# Side-chain choices for a minibinder against a Trichinella tetraphosphatase

The target is the asymmetrical bis(5'-nucleosyl)-tetraphosphatase of Trichinella. Its binding site here combines strands, loops and a helix, with charged side chains interspersed among aromatic and aliphatic ones. The binder has 65 residues, arranged as two helices and a C-terminal tail.

Target sequence: MCVPVSFAVMIDTAEIRAAGIIIFRVIDSIREYLLLQAAYEPHHWSPPKGRLEKDEKEFVAATREVFEETGLSENDYNIIAGFSHQLHYEANHRQKVVTYWLAKLANTTTEIRLSMEHDHYCWCSLEDAKSLIEHSNMLEMLLSADQFLSHHRITSS

Starting binder: SEEEYEEFWRQFDALYAEFKRLRRLLNSGAGLSPEERARIVARAYELRALMNELARKYGMNEPVH

Structure prediction before any mutation:
Amino acid sequence: MCVPVSFAVMIDTAEIRAAGIIIFRVIDSIREYLLLQAAYEPHHWSPPKGRLEKDEKEFVAATREVFEETGLSENDYNIIAGFSHQLHYEANHRQKVVTYWLAKLANTTTEIRLSMEHDHYCWCSLEDAKSLIEHSNMLEMLLSADQFLSHHRITSS
Amino acid sequence: SEEEYEEFWRQFDALYAEFKRLRRLLNSGAGLSPEERARIVARAYELRALMNELARKYGMNEPVH
């Protein structure tokens, strides 16, 4: 008899909590955003992110996952004050909450070193990102970040 | 069905947990011979392939990580 399973917490599966950083650089006055292509099916593109570990704060997870996935340490970028964005969505019947910060790459020549969790990366203009990002909420977040940078006079140079 | 999604996530999370363990072992960098490192890398790629195979089996077409 599995009665407890039917109402244990009214949940199908515990939500995934993740964190990451939208990292941009400026090349010839064009903002380019770092997007990674997941090595897992269906190979979606997103800014660097990953699941929180037990008792881990979101910002700690964000910097850790950026380092693990791209090789960028905290000295390689500068957090943009005043911007953070939290995505709430369902994927494959599982709830996800992803918290993103925004950062400018300190040195545009810094090399990206992918882990085995990603097949490809792109320093993508906002226009190119529209063709790569399939999840509308993720694209809307990126547009919001780009608008924030423009309104707060964080120049493309 | 809901039962199919629950079984998928049960299996996926198990594979992903082992994959994360191996990734952290590789990232620690210490104490691994080249042969031990190669075996761990090969196993990590195998787990990635199994996770992808699982997603295809269940028709999962949204992000799984």

All structures and binding effects here are computed rather than measured, so they may be mistaken. Each mutant is compared with the template, meaning the best design up to that point. Target residues are labelled as such, and all others belong to the binder.

## E62→V

This tail substitution comes out behind in the prediction. E62 rests against target A91 and hydrogen-bonds with target N92, whereas valine lies against target Y40 instead. N61 picks up a backbone bond to target N92, but P63 leaves target H44, and N52 loses its bond to target A39. A β-branched residue may suit this stretch of backbone poorly, shifting the tail. E62 stays.

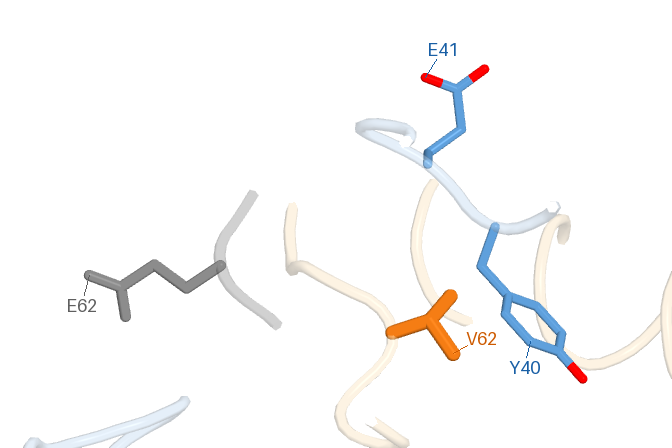
E62→V near target Y40 and E41, with the old binder laid onto the new pose, the old side chain gray, the new one orange and target residues blue. These views use one predicted model apiece and draw its polar contacts as dashes; only those that persist from model to model count as bonds in the text.

## Y5→S

Predicted binding is reduced with serine at this position early in helix 1. Like tyrosine, it touches target N92 and H93, and it even adds a hydrogen bond to the former. However, the bonds from E2 to target H93 and from Y16 to target E117 disappear. The broad ring probably seats this end of the helix better than a small polar group, and the template keeps it.

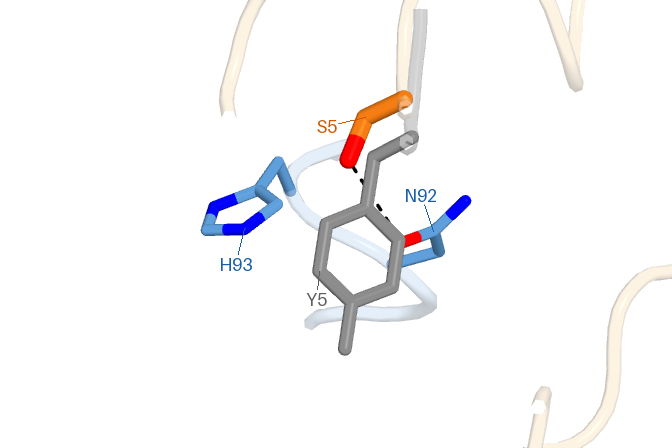
Y5→S beside target N92 and H93.

## R48→Q

The calculation disfavors this helix 2 mutant. Glutamine preserves arginine's contact with target Y40 and its hydrogen bond to the backbone of target M116. Being shorter and neutral, it gives up the packing on target A39 and the salt bridge to target D119, and nearby N52 loses contacts too. Both reach and charge seem useful here, so R48 remains.

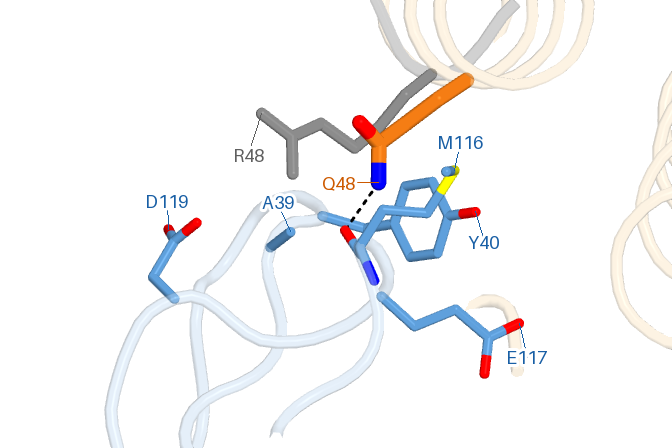
R48→Q with target A39, Y40, M116, E117 and D119.

## H65→Q

Predicted binding is essentially unchanged by glutamine at the last residue. It keeps histidine's packing on target Y40 and the backbone bond to target K96, and adds a hydrogen bond to target E117. Meanwhile N52 stops packing on target Y40 and E41, which may offset the gain. The substitution is not adopted.

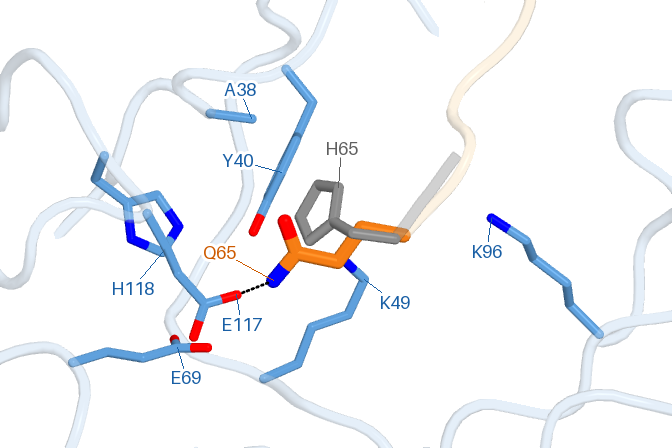
H65→Q among target residues including Y40, K96 and E117.

## D13→E and Y45→M

This pair falls far behind in the prediction. D13, in helix 1, forms salt bridges with target R51 and R94, but glutamate keeps only the one to R51. In helix 2, methionine still touches target M116 as tyrosine does, although R48 comes away from target Y40. Either substitution could be responsible, and both are dropped.

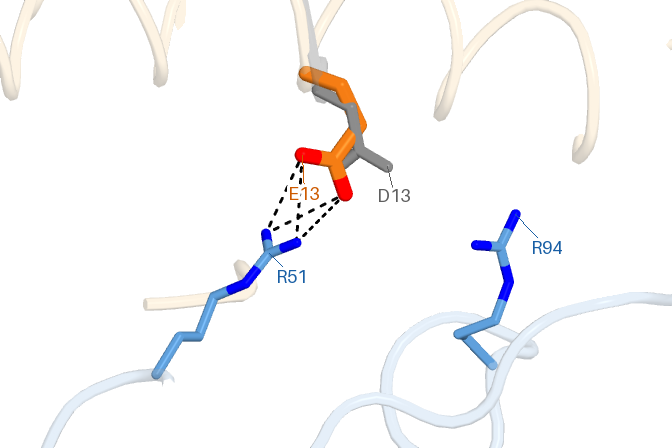
D13→E with target R51 and R94.

## D13→E alone

On its own, glutamate also reduces predicted binding, though less severely. This time it bridges both target R51 and R94, yet Y16 loses its hydrogen bond to target E117. The extra methylene may make the acid harder to accommodate without disturbing its neighbors. The milder penalty also suggests that Y45→M adds to the cost in the previous mutant. Aspartate is retained.

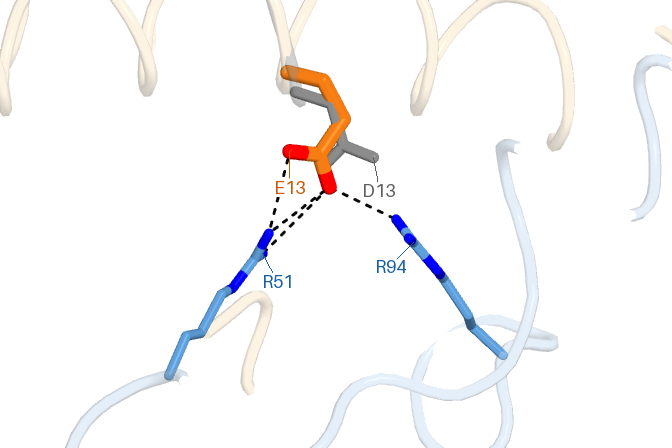
The single substitution D13→E beside target R51 and R94.

## Y16→W, R24→L and A44→F

The calculation strongly disfavors this mutant and cannot place it reliably on the target, so there are no new contacts to interpret. In the template, Y16 lies against target Y40 and R51 and bonds to target E117. R24, further along helix 1, pairs with target E53, and A44 in helix 2 touches target M116. Larger rings could crowd the interface, and leucine cannot form a salt bridge, but these effects cannot be separated. None of the substitutions is kept.

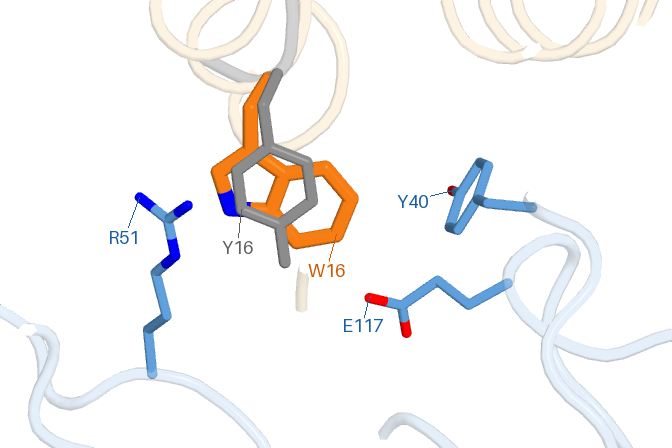
Y16→W with target Y40, R51 and E117.

## K20→R

Arginine at this helix 1 position comes out ahead in the prediction. The lysine has no persistent partner. Its replacement lies along target R51, hydrogen-bonds to the backbone of target R51 and L52, and forms a salt bridge with target E53. The charge is the same, so the likely advantage is the guanidinium group, which can donate hydrogen bonds across a wider span. That apparently outweighs sitting near positively charged target R64. This mutant becomes the template.

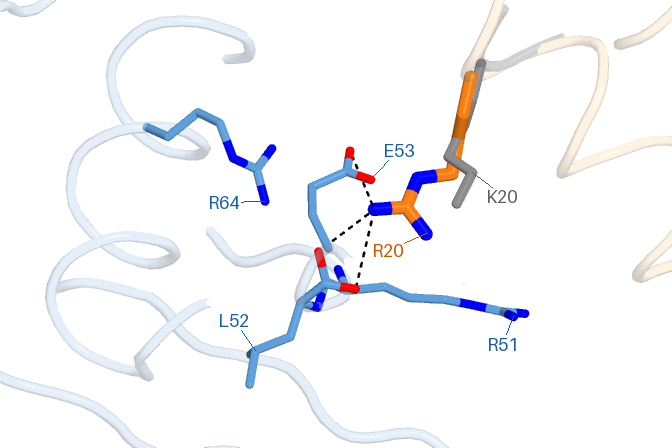
K20→R with target R51, L52, E53 and R64.

## E2→K and A30→V

Together these substitutions lower predicted binding. At the start of helix 1, E2 hydrogen-bonds to target H93, while lysine finds no lasting contact. Position 30, in the loop between the helices, stays clear of the target as either alanine or valine. The lost bond is a plausible cause, but an effect of valine on the loop cannot be excluded. The template is unchanged.

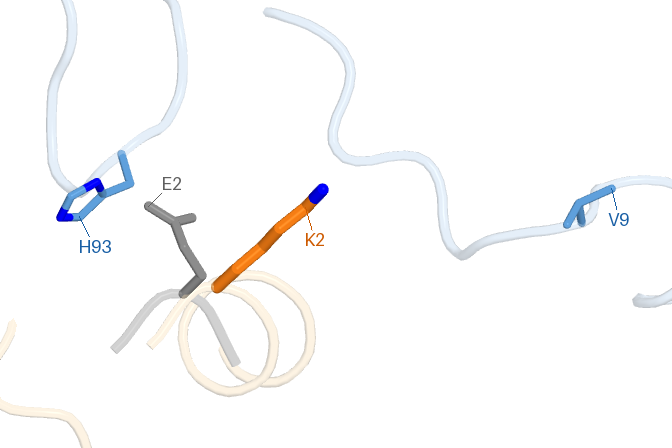
E2→K near target V9 and H93.

## A55→I and E62→G

Predicted binding is improved by this pair. In helix 2, isoleucine reaches target E41, where alanine has no steady contact. Glycine gives up glutamate's packing on target A91 but retains the backbone bond to target N92. P63 now packs on target A91, and the backbone of N61 bonds to target H44. Glycine may let the tail settle in a way valine does not, though the added bulk at 55 could equally explain the gain. Both are carried forward.

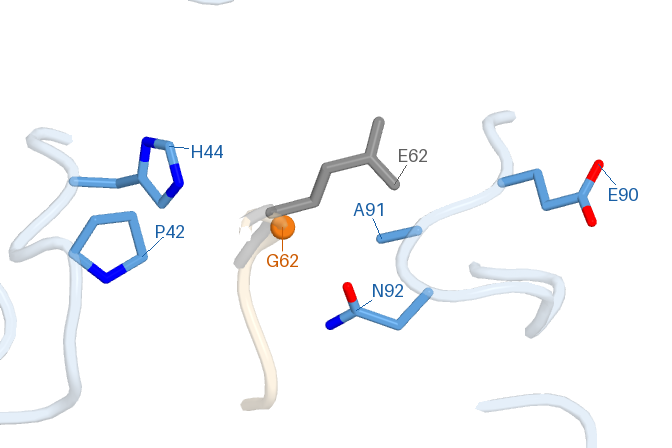
E62→G with target P42, H44, E90, A91 and N92.

## V41→A, R56→P and G62→E

This mutant comes out behind in the prediction. Restoring glutamate at 62 recovers its earlier contacts with target A91 and N92, and position 41 has no regular partner before or after. Proline removes R56's salt bridge and packing with target E41, and I55 loses that residue too. Since proline also tends to break helices, it is a reasonable suspect, but it is not tested alone. All three are discarded.

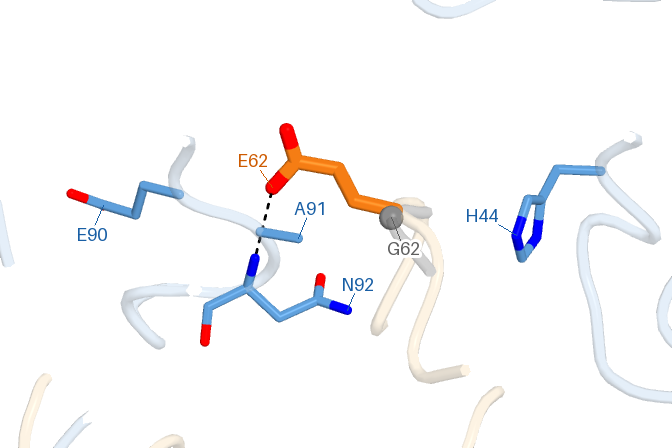
G62→E with target H44, E90, A91 and N92.

## Y5→R

Arginine at position 5 is disfavored by the calculation. It still touches target H93 but no longer covers target N92 as tyrosine does, and E2 loses its bond to target H93, just as with serine. Since neither a small nor a long polar side chain matches tyrosine, the flat ring probably matters. Y5 stays.

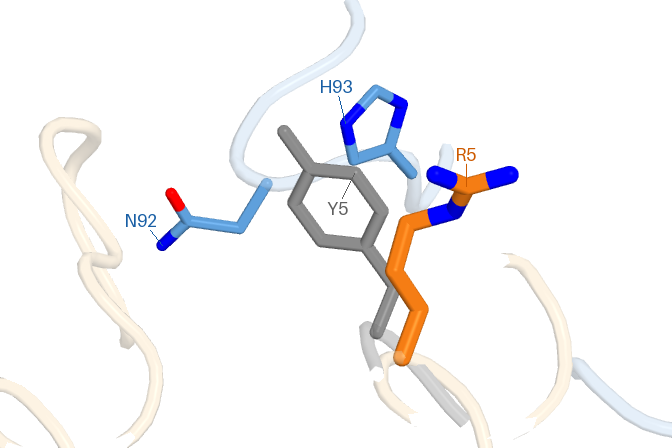
Y5→R next to target N92 and H93.

## V41→T and H65→S

Predicted binding drops sharply with these two. Threonine in helix 2 only grazes target M116, with which valine has no steady contact. Serine keeps the backbone bond to target K96 and adds one to target Y89, but trades packing on target Y40 for target H44. N61 loses its bond to target H44, and both E2 and Y5 lose contacts at the other end of the site. The pose appears to shift, though the contacts do not reveal which substitution drives it. The template stands.

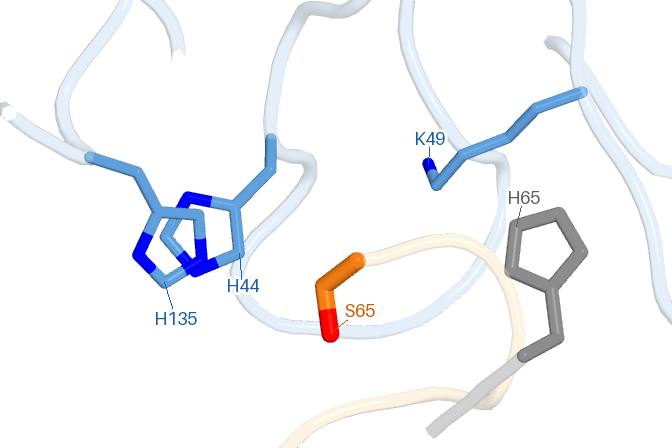
H65→S near target H44, K49 and H135, with the old binder laid onto the new pose.

## N27→V, M51→G and H65→S

This combination is favored by the calculation. Late in helix 1, valine exchanges asparagine's hydrogen bond to target E68 for packing on target F67 and E68. Glycine in helix 2 removes nearly all of methionine's contact with target Y40, and serine also lets go of that ring while keeping the backbone bond to target K96.

F12 and Y16 now pack on target Y40, perhaps because the smaller residues make room, although R20 loses its salt bridge to target E53. No single substitution can be credited, but serine at 65 is evidently acceptable in this setting. All three enter the template.

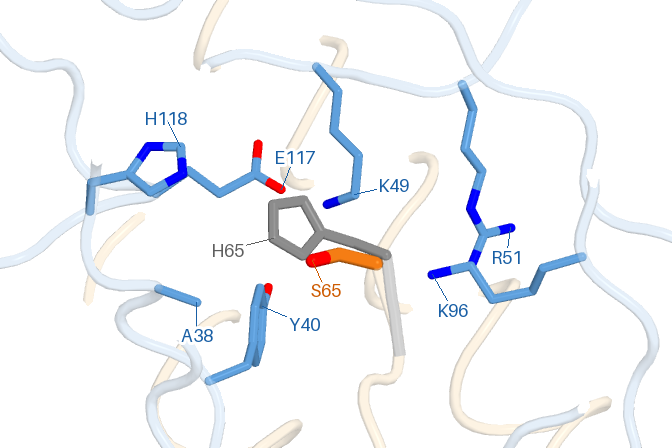
H65→S with surrounding target residues including Y40, R51, K96 and E117.

## W9→Y, N52→M and S65→D

A large reduction in predicted binding follows these substitutions. In helix 1, tyrosine keeps tryptophan's bond to the backbone of target N92 and its contact with target R94, but no longer packs on target I16 or N92. In helix 2, methionine lies against target A39 and Y40 but cannot reproduce asparagine's bonds to the backbone of target A39 and E41. Aspartate keeps the backbone bond to target K96 while placing a negative charge near target E117. Each could contribute, and none is retained.

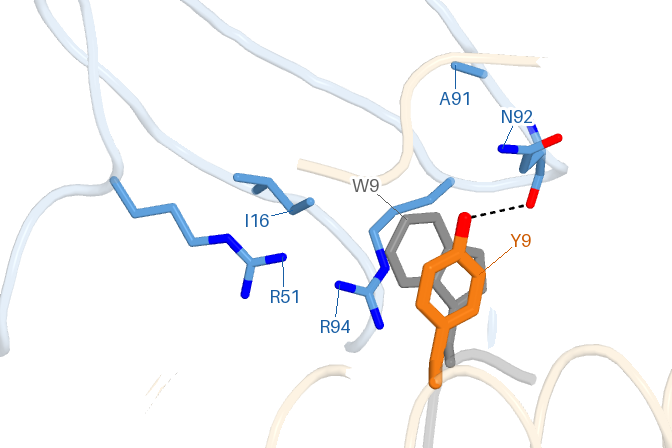
W9→Y with target I16, R51, A91, N92 and R94.

## E6→A

The prediction is about level for this helix 1 mutant. Glutamate makes no sustained contact, and alanine merely brushes target T13. The position seems peripheral, and the template keeps E6.

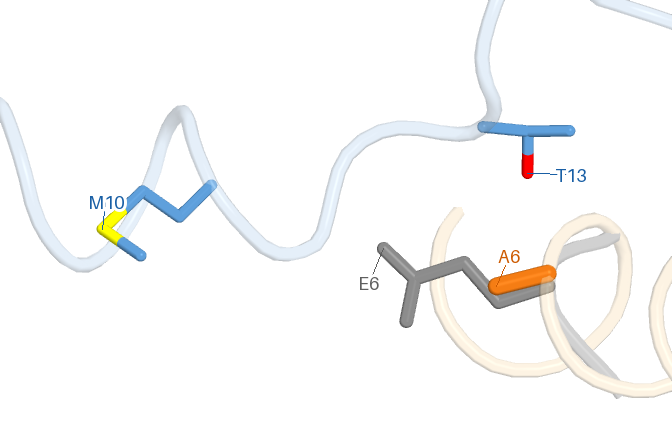
E6→A near target M10 and T13.

## The resulting design and the target's preferences

The best design overall carries K20→R, N27→V, M51→G, A55→I, E62→G and H65→S. It comes out far ahead of the starting binder in the prediction, with a confidently modelled interface.

Final binder: SEEEYEEFWRQFDALYAEFRRLRRLLVSGAGLSPEERARIVARAYELRALGNELIRKYGMNGPVS

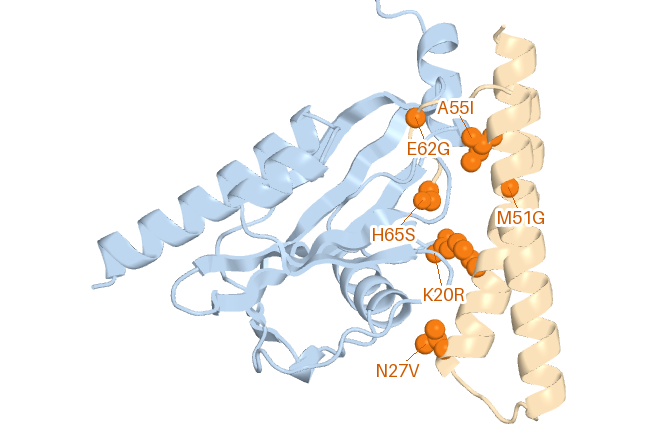
The whole final complex, with the target pale blue, the binder pale orange and side chains that differ from the start as orange spheres.

On helix 1, the predictions favor tyrosine at 5 against target N92 and H93, a short acid at 13 between target R51 and R94, and arginine at 20 to reach the backbone of target R51. The best model also has W9 against target I16 and R94, and F12 and Y16 on target Y40. R23 and R24 meet the acidic patch around target E68, while V27 covers target F67.

On helix 2, the predictions favor arginine at 48, spanning target Y40, M116 and D119. Designs that score well also keep hydrophobic cover on target M116 from F19, V41, A44 and Y45, backbone-binding asparagine at 52, and R56 paired with target E41. The tail holds target N92 and K96 largely through its backbone. Small residues at 51, 62 and 65 and larger aliphatic ones at 27 and 55 are favored, though tested only in combinations.

The clearest things to avoid, by these calculations, are losing the ring at 5, lengthening the acid at 13, neutralizing 48 and putting valine at 62. Mutants with more bulk at 16 and 44, proline at 56 or an acid at 65 are also disfavored, but those warnings are less certain because other substitutions accompany them.